# Mutating an antibody against flavin-dependent thymidylate synthase

A proline, with its rigid ring and no backbone NH to donate, sits in a helical stretch near the C-terminus of flavin-dependent thymidylate synthase from Bacillota. The antibody Fv followed here started with both of its chains against that ring. Every structure was predicted and every binding outcome inferred from those predictions, with nothing measured.

Target sequence: MLVTLKQATPDPIKTIAKIASICYDSDPKNPLGLVTHLYRNGHHSVFEHIYFTFKIEGISRACSHQLVRHRHCSFTQRSQRYCSEDGFGFVTPPSIENDEELDHYEDYMRTFVAPNYVELQTMGVPNEDARYILPNACETSLYLSCNLRELIHMANERLCMRAQWEIRELVKQMVSLVDPELQFMLVPKCESGRIICHTPCANREV

Starting antibody: VH: QVQLQESGPGLVKPSETLSLTCSISGVSLSDYTFSWIRQSPGKGLEWIGYINSEGTTNYNPSLKSRLTISVDTSKNQFSLKITSVTAADTAVYYCASHPKAQAPYFYYWGQGTPVTVSS VL: EIVLTQSPATLSVSPGGRASLSCRASQSVGYALSWYQQKPGQAPRLVIYGIDIRMTDISPRFSGSRSGTDFNLTISRMQSGDFAVYFCQQVYLYPLTFGQGTKLEIK

The predicted pose of the binder on its target:
């Protein structure tokens, strides 16, 4: 999994504070203090003025299907299929951990899925139909654009320890790349101070 | 592939000006921010400052009064000047870069060029 | 400015052993902490960013963790190529600062 932040609104804290000074008749003298106040009191519409574009590589098709459910983001997905020396690219879940399970999973991918995909193409099946044999584990790449309000929402939902491991890791990489002054807002819902968690985690770090 | 290469004199006399150049290849300057970082036995790794392709700079306050970082976009180079050098400026000098939009995790480093301040 | 204090200054580990390197920040730095590896005569190399996110070519034997303002780099099953100096770096606040380093050497 590789995440790159390609574009971001410069000086996001100052930008939010300047925009908010029009709406809330506040002093921009302490921009971080103002943004912190806006965040804690639920005045999030101003965050829609801050934008990001990420390039995301080496995630599963299963992960990309969850990711595109974030409706207020823009996605451009290129079907990139690499025939590596070992066949097509795929993601192995961490729960497939012992040698027997791993051999079973990887042998299936390399000895059955990859050759049968190539065989269908050799038989003249068009690529748009031959791809039906490809698993959810198949690697993909995409661009994602979103504003800060949506990134906050995504962080609240996907950084939770109950989120699926792959999308949690993806969102963690995304939030770790943005301006550090924004990171206090890019937390799981239980750490936001605004959202009550009805199923607290035993593994939550204090 | 991003490639960074430092160049400049390895010996500088006390009270003179240290002047170094970083040559950049394999990327567009507009996509990256470039930093100078130095390493000495006494202070370890020290971030000196950054510059972007538009000429915007940010300097370490400890060096700001003696420090100039500049960029020549036509030559794909950026430069470092430190005036009034002392023995404390003896170090290996690196140029490093990170993608412009990202937090400054330094993905790419030059090989480093040693500079000794001595009479 | 944010001070990063690494300990120990030198750590001796047998090949195949486990190393744990500490970095303490003088204040909260959020996710904005990274680790670099430096071998003799080479530039530093980024190995972990965002506390525990490995660079794509870094072995899973490397892991990062945080407890408050205390950060750890753990290397399991030490190999010959892992013996180097390790630096932590914060990117939370300018000026950017590095720890003084931990030298990891063969016992």
């Amino acid at each position: 999994m590789l995440v790159t932040l390609k574009q971001a609104t410069p000086d996001p804290i100052k930008t939010i504070a300047k925009i908010a000074s029009i709406c809330y008749d506040s002093d921009p003298k302490n921009p971080l203090g103002l943004v912190t106040h806006l965040y804690r009191n639920g005045h999030h519409s101003v965050f829609e003025h801050i934008y990001f574009t990420f390039k995301i590589e080496g995630i599963s098709r299963a992960c990309s299907h969850q990711l595109v459910r974030h409706r207020h983001c823009s996605f451009t997905q290129r079907s990139q299929r690499y025939c590596s020396e070992d066949g097509f690219g795929f993601v192995t879940p961490p729960s497939i951990e012992n040698d027997e399970e791993l051999d079973h999973y990887e042998d299936y991918m390399r000895t059955f899925v990859a050759p049968n995909y190539v065989e269908l193409q050799t038989m003249g099946v068009p690529n748009e139909d031959a791809r039906y044999i490809l698993p959810n584990a198949c690697e993909t790449s995409l661009y994602l654009s979103c504003n800060l309000r949506e990134l906050i929402h995504m962080a609240n939902e996907r950084l939770c320890m109950r989120a699926q491991w792959e999308i949690r890791e993806l969102v963690k990489q995304m939030v770790s790349l943005v301006d550090p002054e924004l990171q206090f807002m890019l937390v799981p819902k239980c750490e936001s101070g605004r959202i009550i968690c009805h199923t607290p985690c035993a593994n939550r770090e204090v | 592939q991003v490639q960074l290469q430092e160049s400049g004199p390895g010996l500088v006399k006390p009270s003179e000006t240290l002047s170094l150049t970083c040559s950049i290849s394999g990327v567009s300057l507009s996509d990256y921010t470039f930093s100078w970082i130095r390493q000495s036995p006494g202070k370890g790794l020290e971030w000196i400052g950054y510059i972007n392709s538009e000429g915007t700079t940010n300097y370490n306050p400890s060096l700001k009064s003696r420090l100039t970082i500049s960029v020549d976009t036509s030559k794909n180079q950026f430069s470092l000047k430190i005036t009034s050098v002392t023995a404390a400026d003896t170090a290996v000098y690196y140029c490093a870069s990170h993608p412009k939009a990202q937090a400054p995790y330094f993905y790419y480093w030059g090989q480093g060029t040693p500079v000794t301040v001595s009479s | 400015e944010i001070v990063l204090t690494q300990s120990p200054a030198t750590l001796s580990v047998s090949p195949g052993g486990r190393a744990s390197l500490s970095c303490r920040a003088s204040q909260s730095v959020g996710y904005a902490l990274s680790w670099y590896q430096q071998k003799p005569g080479q530039a530093p190399r980024l190995v972990i960013y965002g506390i525990d996110i490995r660079m794509t070519d870094i072995s899973p034997r490397f892991s990062g963790s945080r407890s408050g303002t205390d950060f750890n780099l753990t290397i399991s099953r030490m190999q010959s190529g892992d013996f180097a100096v390790y630096f932590c770096q914060q990117v939370y606040l300018y000026p950017l600062t590095f720890g003084q380093g931990t030298k990891l050497e063969i016992k």

Numbering runs sequentially along each chain, rather than following an antibody scheme. Antibody residues are marked heavy-chain or light-chain.

The proline is target P180. The site also took in the helix around target K172 to L177 and an N-terminal strand around target L5. Heavy-chain CDR-H3 bridged strand and helix, while light-chain CDR-L1 and CDR-L2 lay along the helical side. Each variant was built from, and compared with, the best design at that point, called the parent sequence.

Variant 1. Heavy-chain Q102F + light-chain T56L was predicted to weaken binding greatly. In CDR-H3, the glutamine had hydrogen-bonded to the backbone of target L5 and rested against L5 and L177, while the CDR-L2 threonine only grazed target L2. The variant could not be placed reliably on the target. Phenylalanine cannot make that side-chain hydrogen bond, but this pair alone could not show which mutation was responsible.

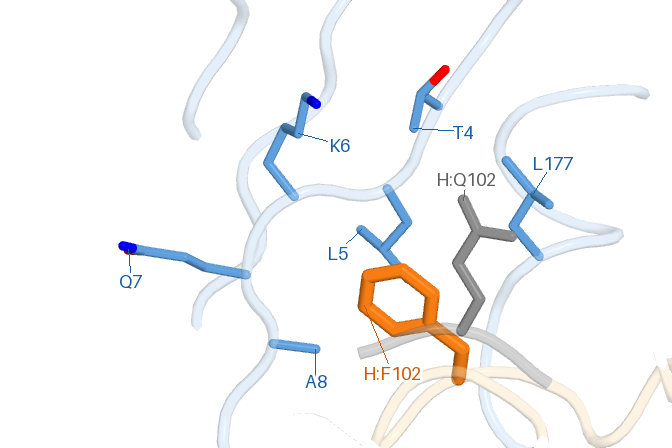
Heavy-chain Q102F near target L5 and L177, with the old side chain in gray, the new one in orange and target residues in blue. Dashes in these pictures mark polar contacts in a single prediction; the description keeps to bonds found in a majority of the models.

Variant 2. With heavy-chain Q102R, the modelled interaction got much weaker. Again no dependable complex emerged. Arginine can donate hydrogen bonds, but it is longer than glutamine and charged, so it probably could not meet the backbone of target L5 in the same way.

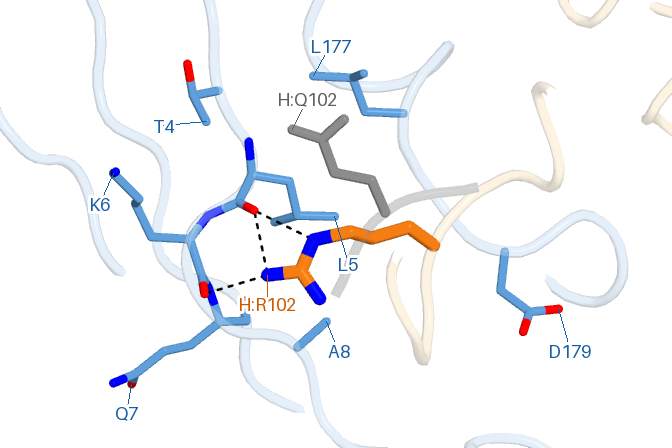
Heavy-chain Q102R beside target L5, L177 and D179.

Variant 3. Light-chain T56I left predicted binding about the same, and the parent sequence stayed. Isoleucine brushed target L2 as lightly as threonine had. A hydrophobic residue was evidently tolerated at this edge, which cast suspicion on the heavy-chain mutation in variant 1.

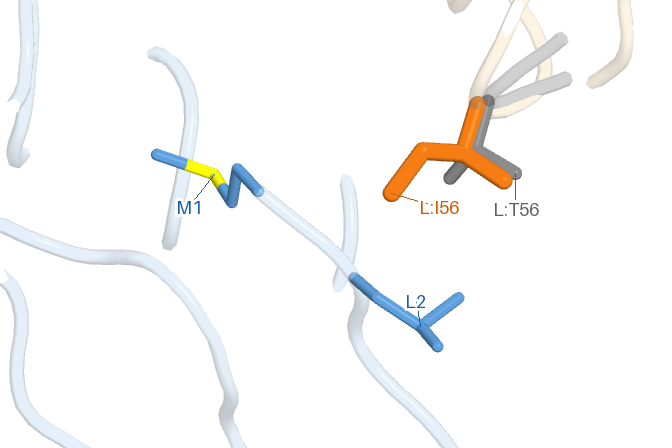
Light-chain T56I next to target M1 and L2.

Variant 4. Heavy-chain A101V + light-chain L93Q was predicted to strengthen binding, and the pair entered the parent sequence. The CDR-H3 alanine had touched target L5 and Q7, whereas valine touched only L5. Light-chain position 93, in CDR-L3, had no consistent target contact before or after. Valine may have fitted the leucine more snugly, but the contacts did not clearly explain the gain, and neither mutation was tested alone.

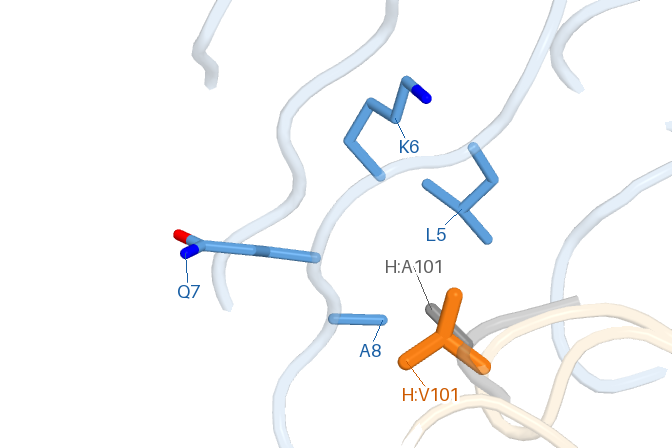
Heavy-chain A101V along the target strand from L5 to A8.

Variant 5. Heavy-chain N58K made no real difference to the modelled interaction and was not kept. The CDR-H2 asparagine had made no lasting contact, and lysine formed a salt bridge with target E181. Elsewhere, light-chain Y31 picked up target L159 and light-chain Y49 lost S176. Exposed salt bridges often yield little, because both charges were already well served by water, and that may have applied here.

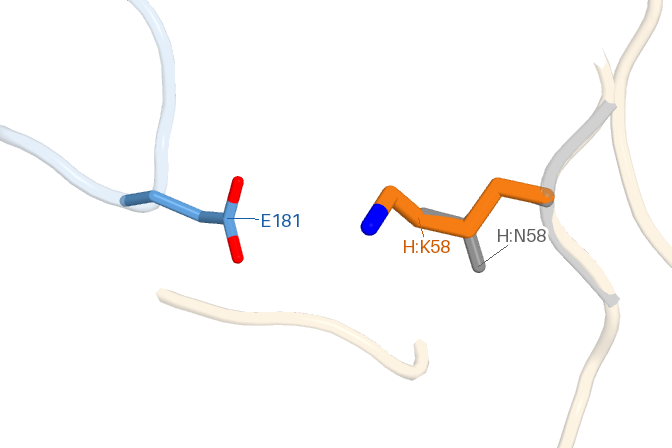
Heavy-chain N58K and target E181, with the old antibody laid onto the new pose.

Variant 6. For heavy-chain Y105H + light-chain Y49T, the modelled interaction got far weaker. Histidine preserved the CDR-H3 tyrosine's hydrogen bond to the backbone of target S176. The light-chain framework tyrosine, seen against target S176 and L177 in the starting design, gave way to a threonine with no stable contact. Heavy-chain A103 also left target P180, although light-chain Y31 gained L159 and P188 and light-chain A32 gained Q183. Losing the framework ring was a plausible cause, but the two mutations were not separated.

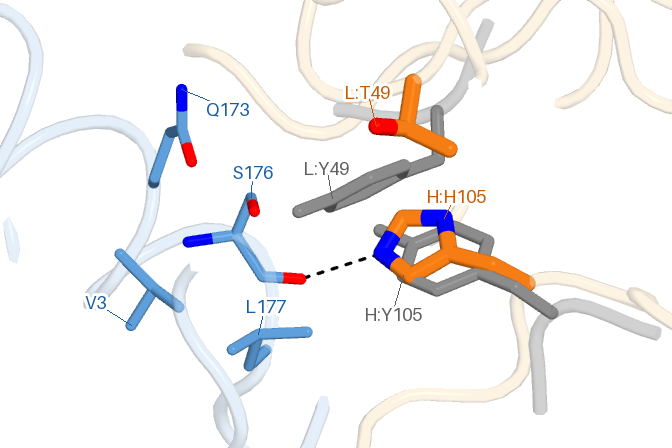
Light-chain Y49T + heavy-chain Y105H around target Q173, S176 and L177.

Variant 7. Heavy-chain Q102F, this time alone, was predicted to weaken binding sharply. The glutamine's hydrogen bond and packing at target L5 gave way to a complex too uncertain to interpret. This mutation was therefore enough to cause a drop like that of variant 1. With both phenylalanine and arginine faring poorly, the position seemed to need glutamine's particular size and neutral amide.

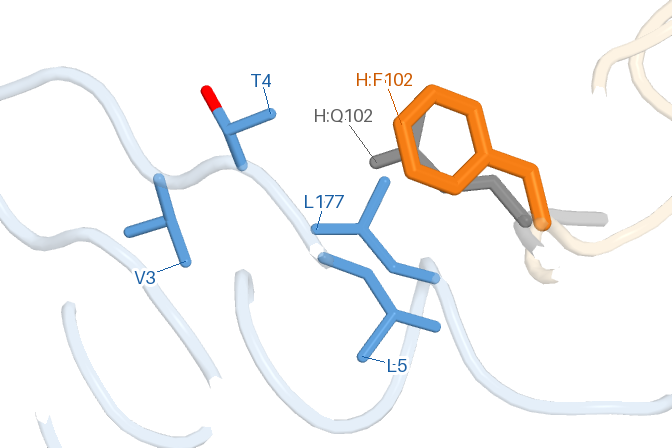
Heavy-chain Q102F near target V3, T4, L5 and L177.

Variant 8. Heavy-chain Y105S made the modelled interaction much weaker. No trustworthy pose remained. Serine keeps a hydroxyl but holds it close to the main chain, probably too far from the backbone of target S176. Tyrosine and histidine, which both made that hydrogen bond, have rings that extend their reach.

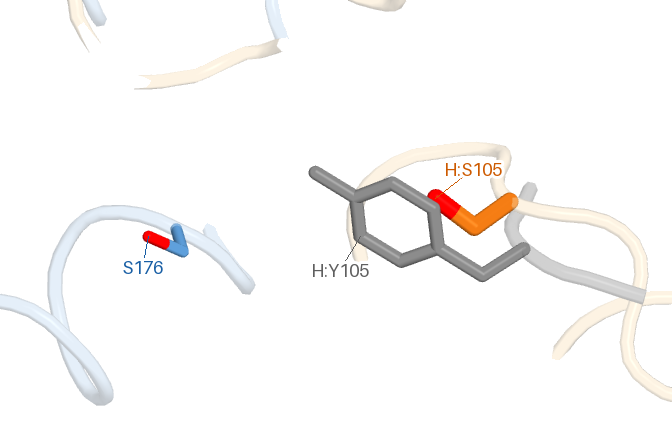
Heavy-chain Y105S and target S176.

Variant 9. Heavy-chain A103R brought a large loss in predicted binding. This CDR-H3 alanine had lain against target P180 while its backbone hydrogen-bonded to the backbone of L177. With arginine, the antibody's placement became uncertain. Where two main chains approach that closely, there was probably no room for a long, charged side chain.

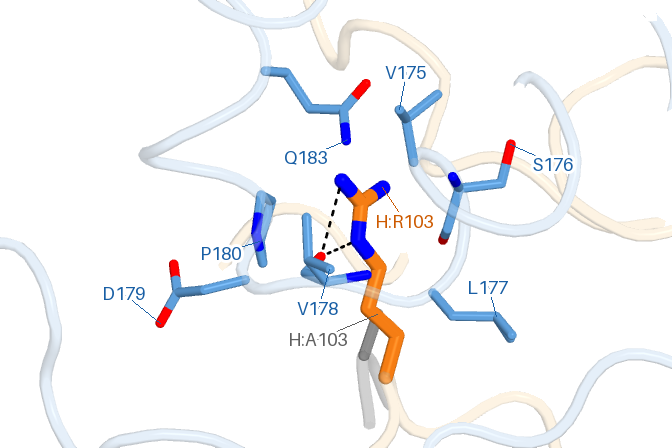
Heavy-chain A103R beside target L177, D179 and P180.

Variant 10. With light-chain D52E, the modelled interaction got stronger, and the mutation joined the parent sequence. The CDR-L2 aspartate had already formed a salt bridge with target K172. Glutamate kept it and also packed against the lysine, while both acids sat near the like charge of target E169. The extra methylene probably added contact without sacrificing the charge pair.

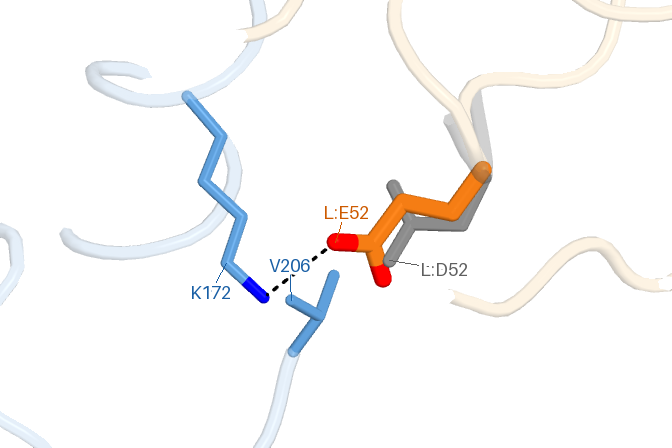
Light-chain D52E with target K172 and V206.

Variant 11. Light-chain G30F was predicted to strengthen binding and was carried forward. The CDR-L1 glycine had only skimmed target Q183. Phenylalanine settled against both Q183 and F184, and light-chain Y92 gained contact with P180. The ring appeared to cover surface that glycine had left open, including an aromatic partner well suited to it.

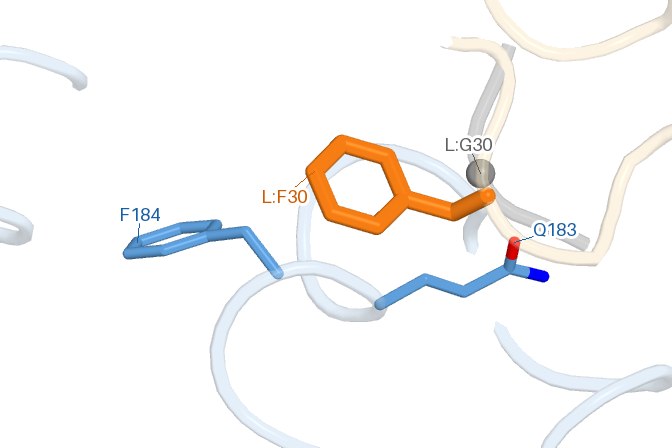
Light-chain G30F beside target Q183 and F184.

Variant 12. After light-chain I53V, predicted binding was essentially unchanged, so the parent sequence kept isoleucine. Both side chains rested on target Q173 from CDR-L2. Isoleucine's additional carbon apparently contributed little.

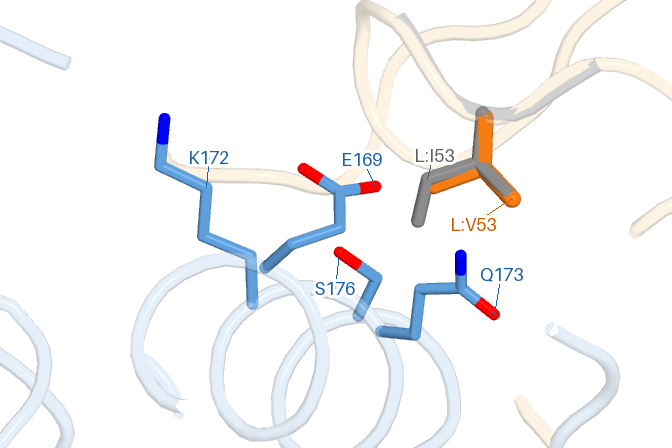
Light-chain I53V near target K172, Q173 and S176.

Variant 13. Light-chain Y31G was predicted to weaken binding severely. This CDR-L1 tyrosine had covered target V175, S176 and Q183, hydrogen-bonding to the backbone of L186 through its side chain and to Q183 through its own backbone. Glycine retained only a faint touch on Q183. Neighbouring light-chain A32 also lost its contact with P180 and its backbone hydrogen bond to Q183, suggesting that the tyrosine had helped seat the loop.

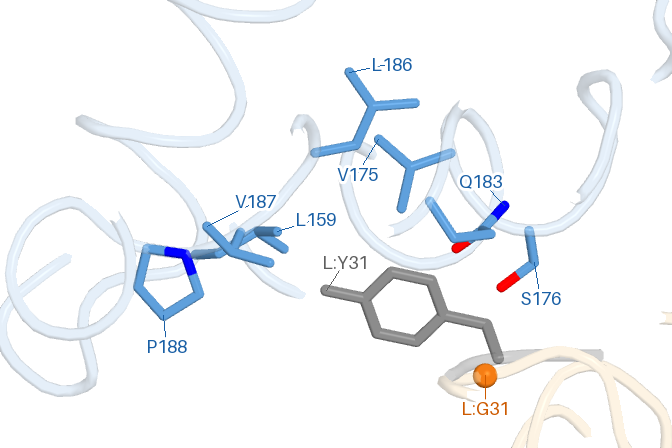
Light-chain Y31G among target V175, S176, Q183 and L186.

Variant 14. Light-chain Y92E made the modelled interaction weaker. The CDR-L3 tyrosine had leaned on target P180, whereas glutamate hardly reached P180 or Q183. New contacts from light-chain E52 and R66 to target V206 did not compensate. Aromatic faces pair well with proline rings, and a flexible, charged side chain was probably a poor substitute.

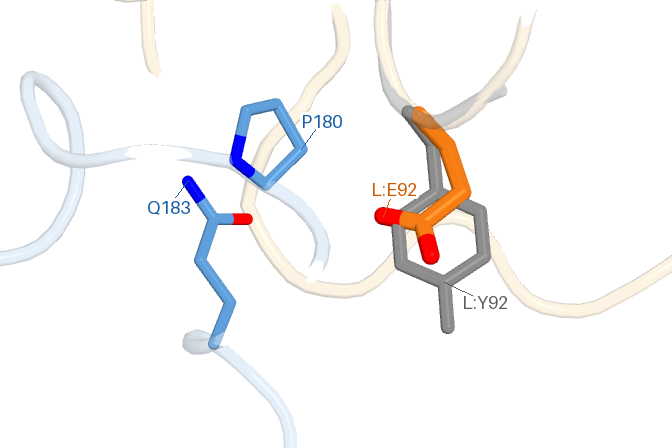
Light-chain Y92E near target P180 and Q183.

Variant 15. Heavy-chain V101I neither strengthened nor weakened predicted binding appreciably, and valine stayed. Isoleucine extended the contact from target L5 to K6, Q7 and A8, and heavy-chain P104 gained P180. The broader footprint brought no advantage, for reasons the contacts did not reveal.

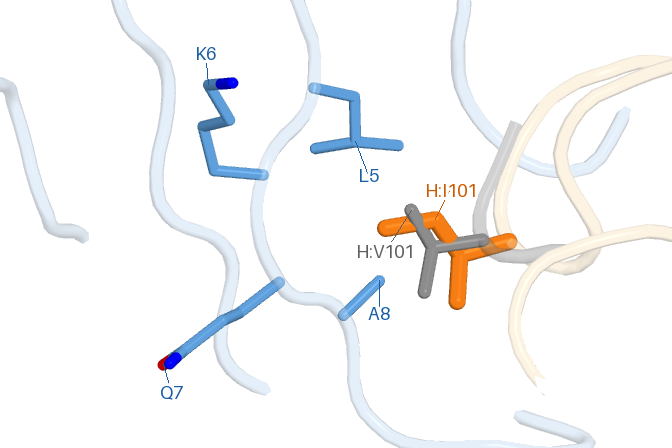
Heavy-chain V101I against target L5, K6, Q7 and A8.

Variant 16. With heavy-chain Y107H + light-chain G50R, the modelled interaction got far weaker. The CDR-H3 tyrosine had lightly touched target L177, and the CDR-L2 glycine had lightly touched S176. The variant gave no reliable pose. Arginine may have crowded the helix or repelled target K172, but the histidine could also have contributed.

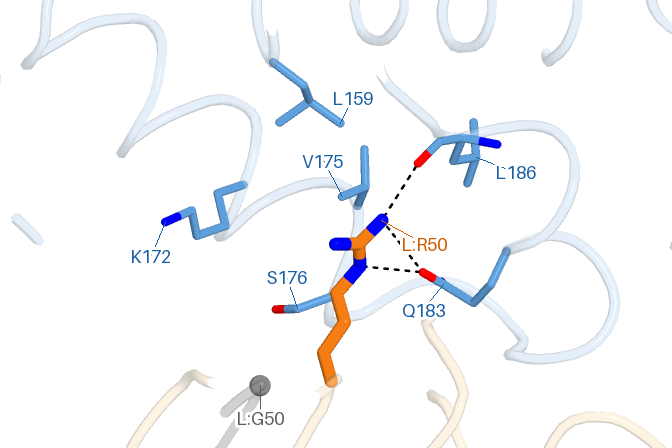
Light-chain G50R near target K172, V175 and S176.

The best design overall came from variant 11, carrying heavy-chain A101V and light-chain G30F + D52E + L93Q. It was predicted to bind far more strongly than the starting antibody, and its interface was modelled with confidence.

Final antibody: VH: QVQLQESGPGLVKPSETLSLTCSISGVSLSDYTFSWIRQSPGKGLEWIGYINSEGTTNYNPSLKSRLTISVDTSKNQFSLKITSVTAADTAVYYCASHPKVQAPYFYYWGQGTPVTVSS VL: EIVLTQSPATLSVSPGGRASLSCRASQSVFYALSWYQQKPGQAPRLVIYGIEIRMTDISPRFSGSRSGTDFNLTISRMQSGDFAVYFCQQVYQYPLTFGQGTKLEIK

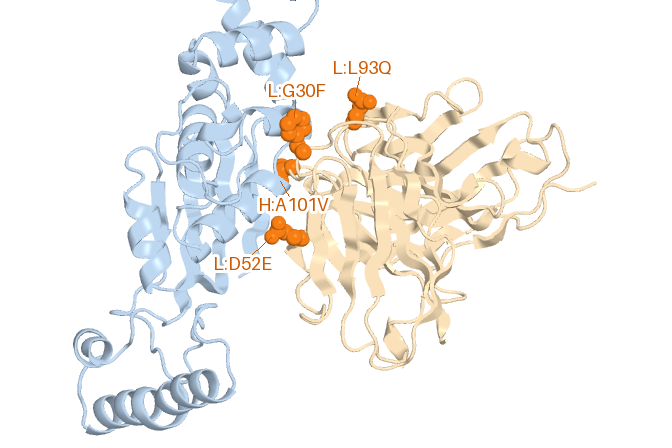
The whole final complex, with the target in pale blue, the antibody in pale orange and side chains that differ from the start as orange spheres.

Against this target, the predictions favored a CDR-H3 that met exposed backbone closely: glutamine at heavy-chain 102 for target L5, a small alanine at heavy-chain 103 beside L177 and P180, and tyrosine at heavy-chain 105 reaching S176. Valine and isoleucine served about equally at heavy-chain 101.

On the light chain, they favored aromatic side chains: light-chain F30 on target Q183 and F184, light-chain Y31 between V175 and L186, and light-chain Y92 on P180. Light-chain Y49 also looked worth keeping, though it was only changed in a pair. Opposite target K172, glutamate outperformed aspartate at light-chain 52, while light-chain 53 and 56 tolerated the aliphatic swaps tried alone.

The predictions argued against bulky replacements at heavy-chain 102 and 103, against stripping rings from the interface, and, less certainly, against enlarging light-chain G50. An added salt bridge or a wider footprint was not in itself enough to strengthen predicted binding.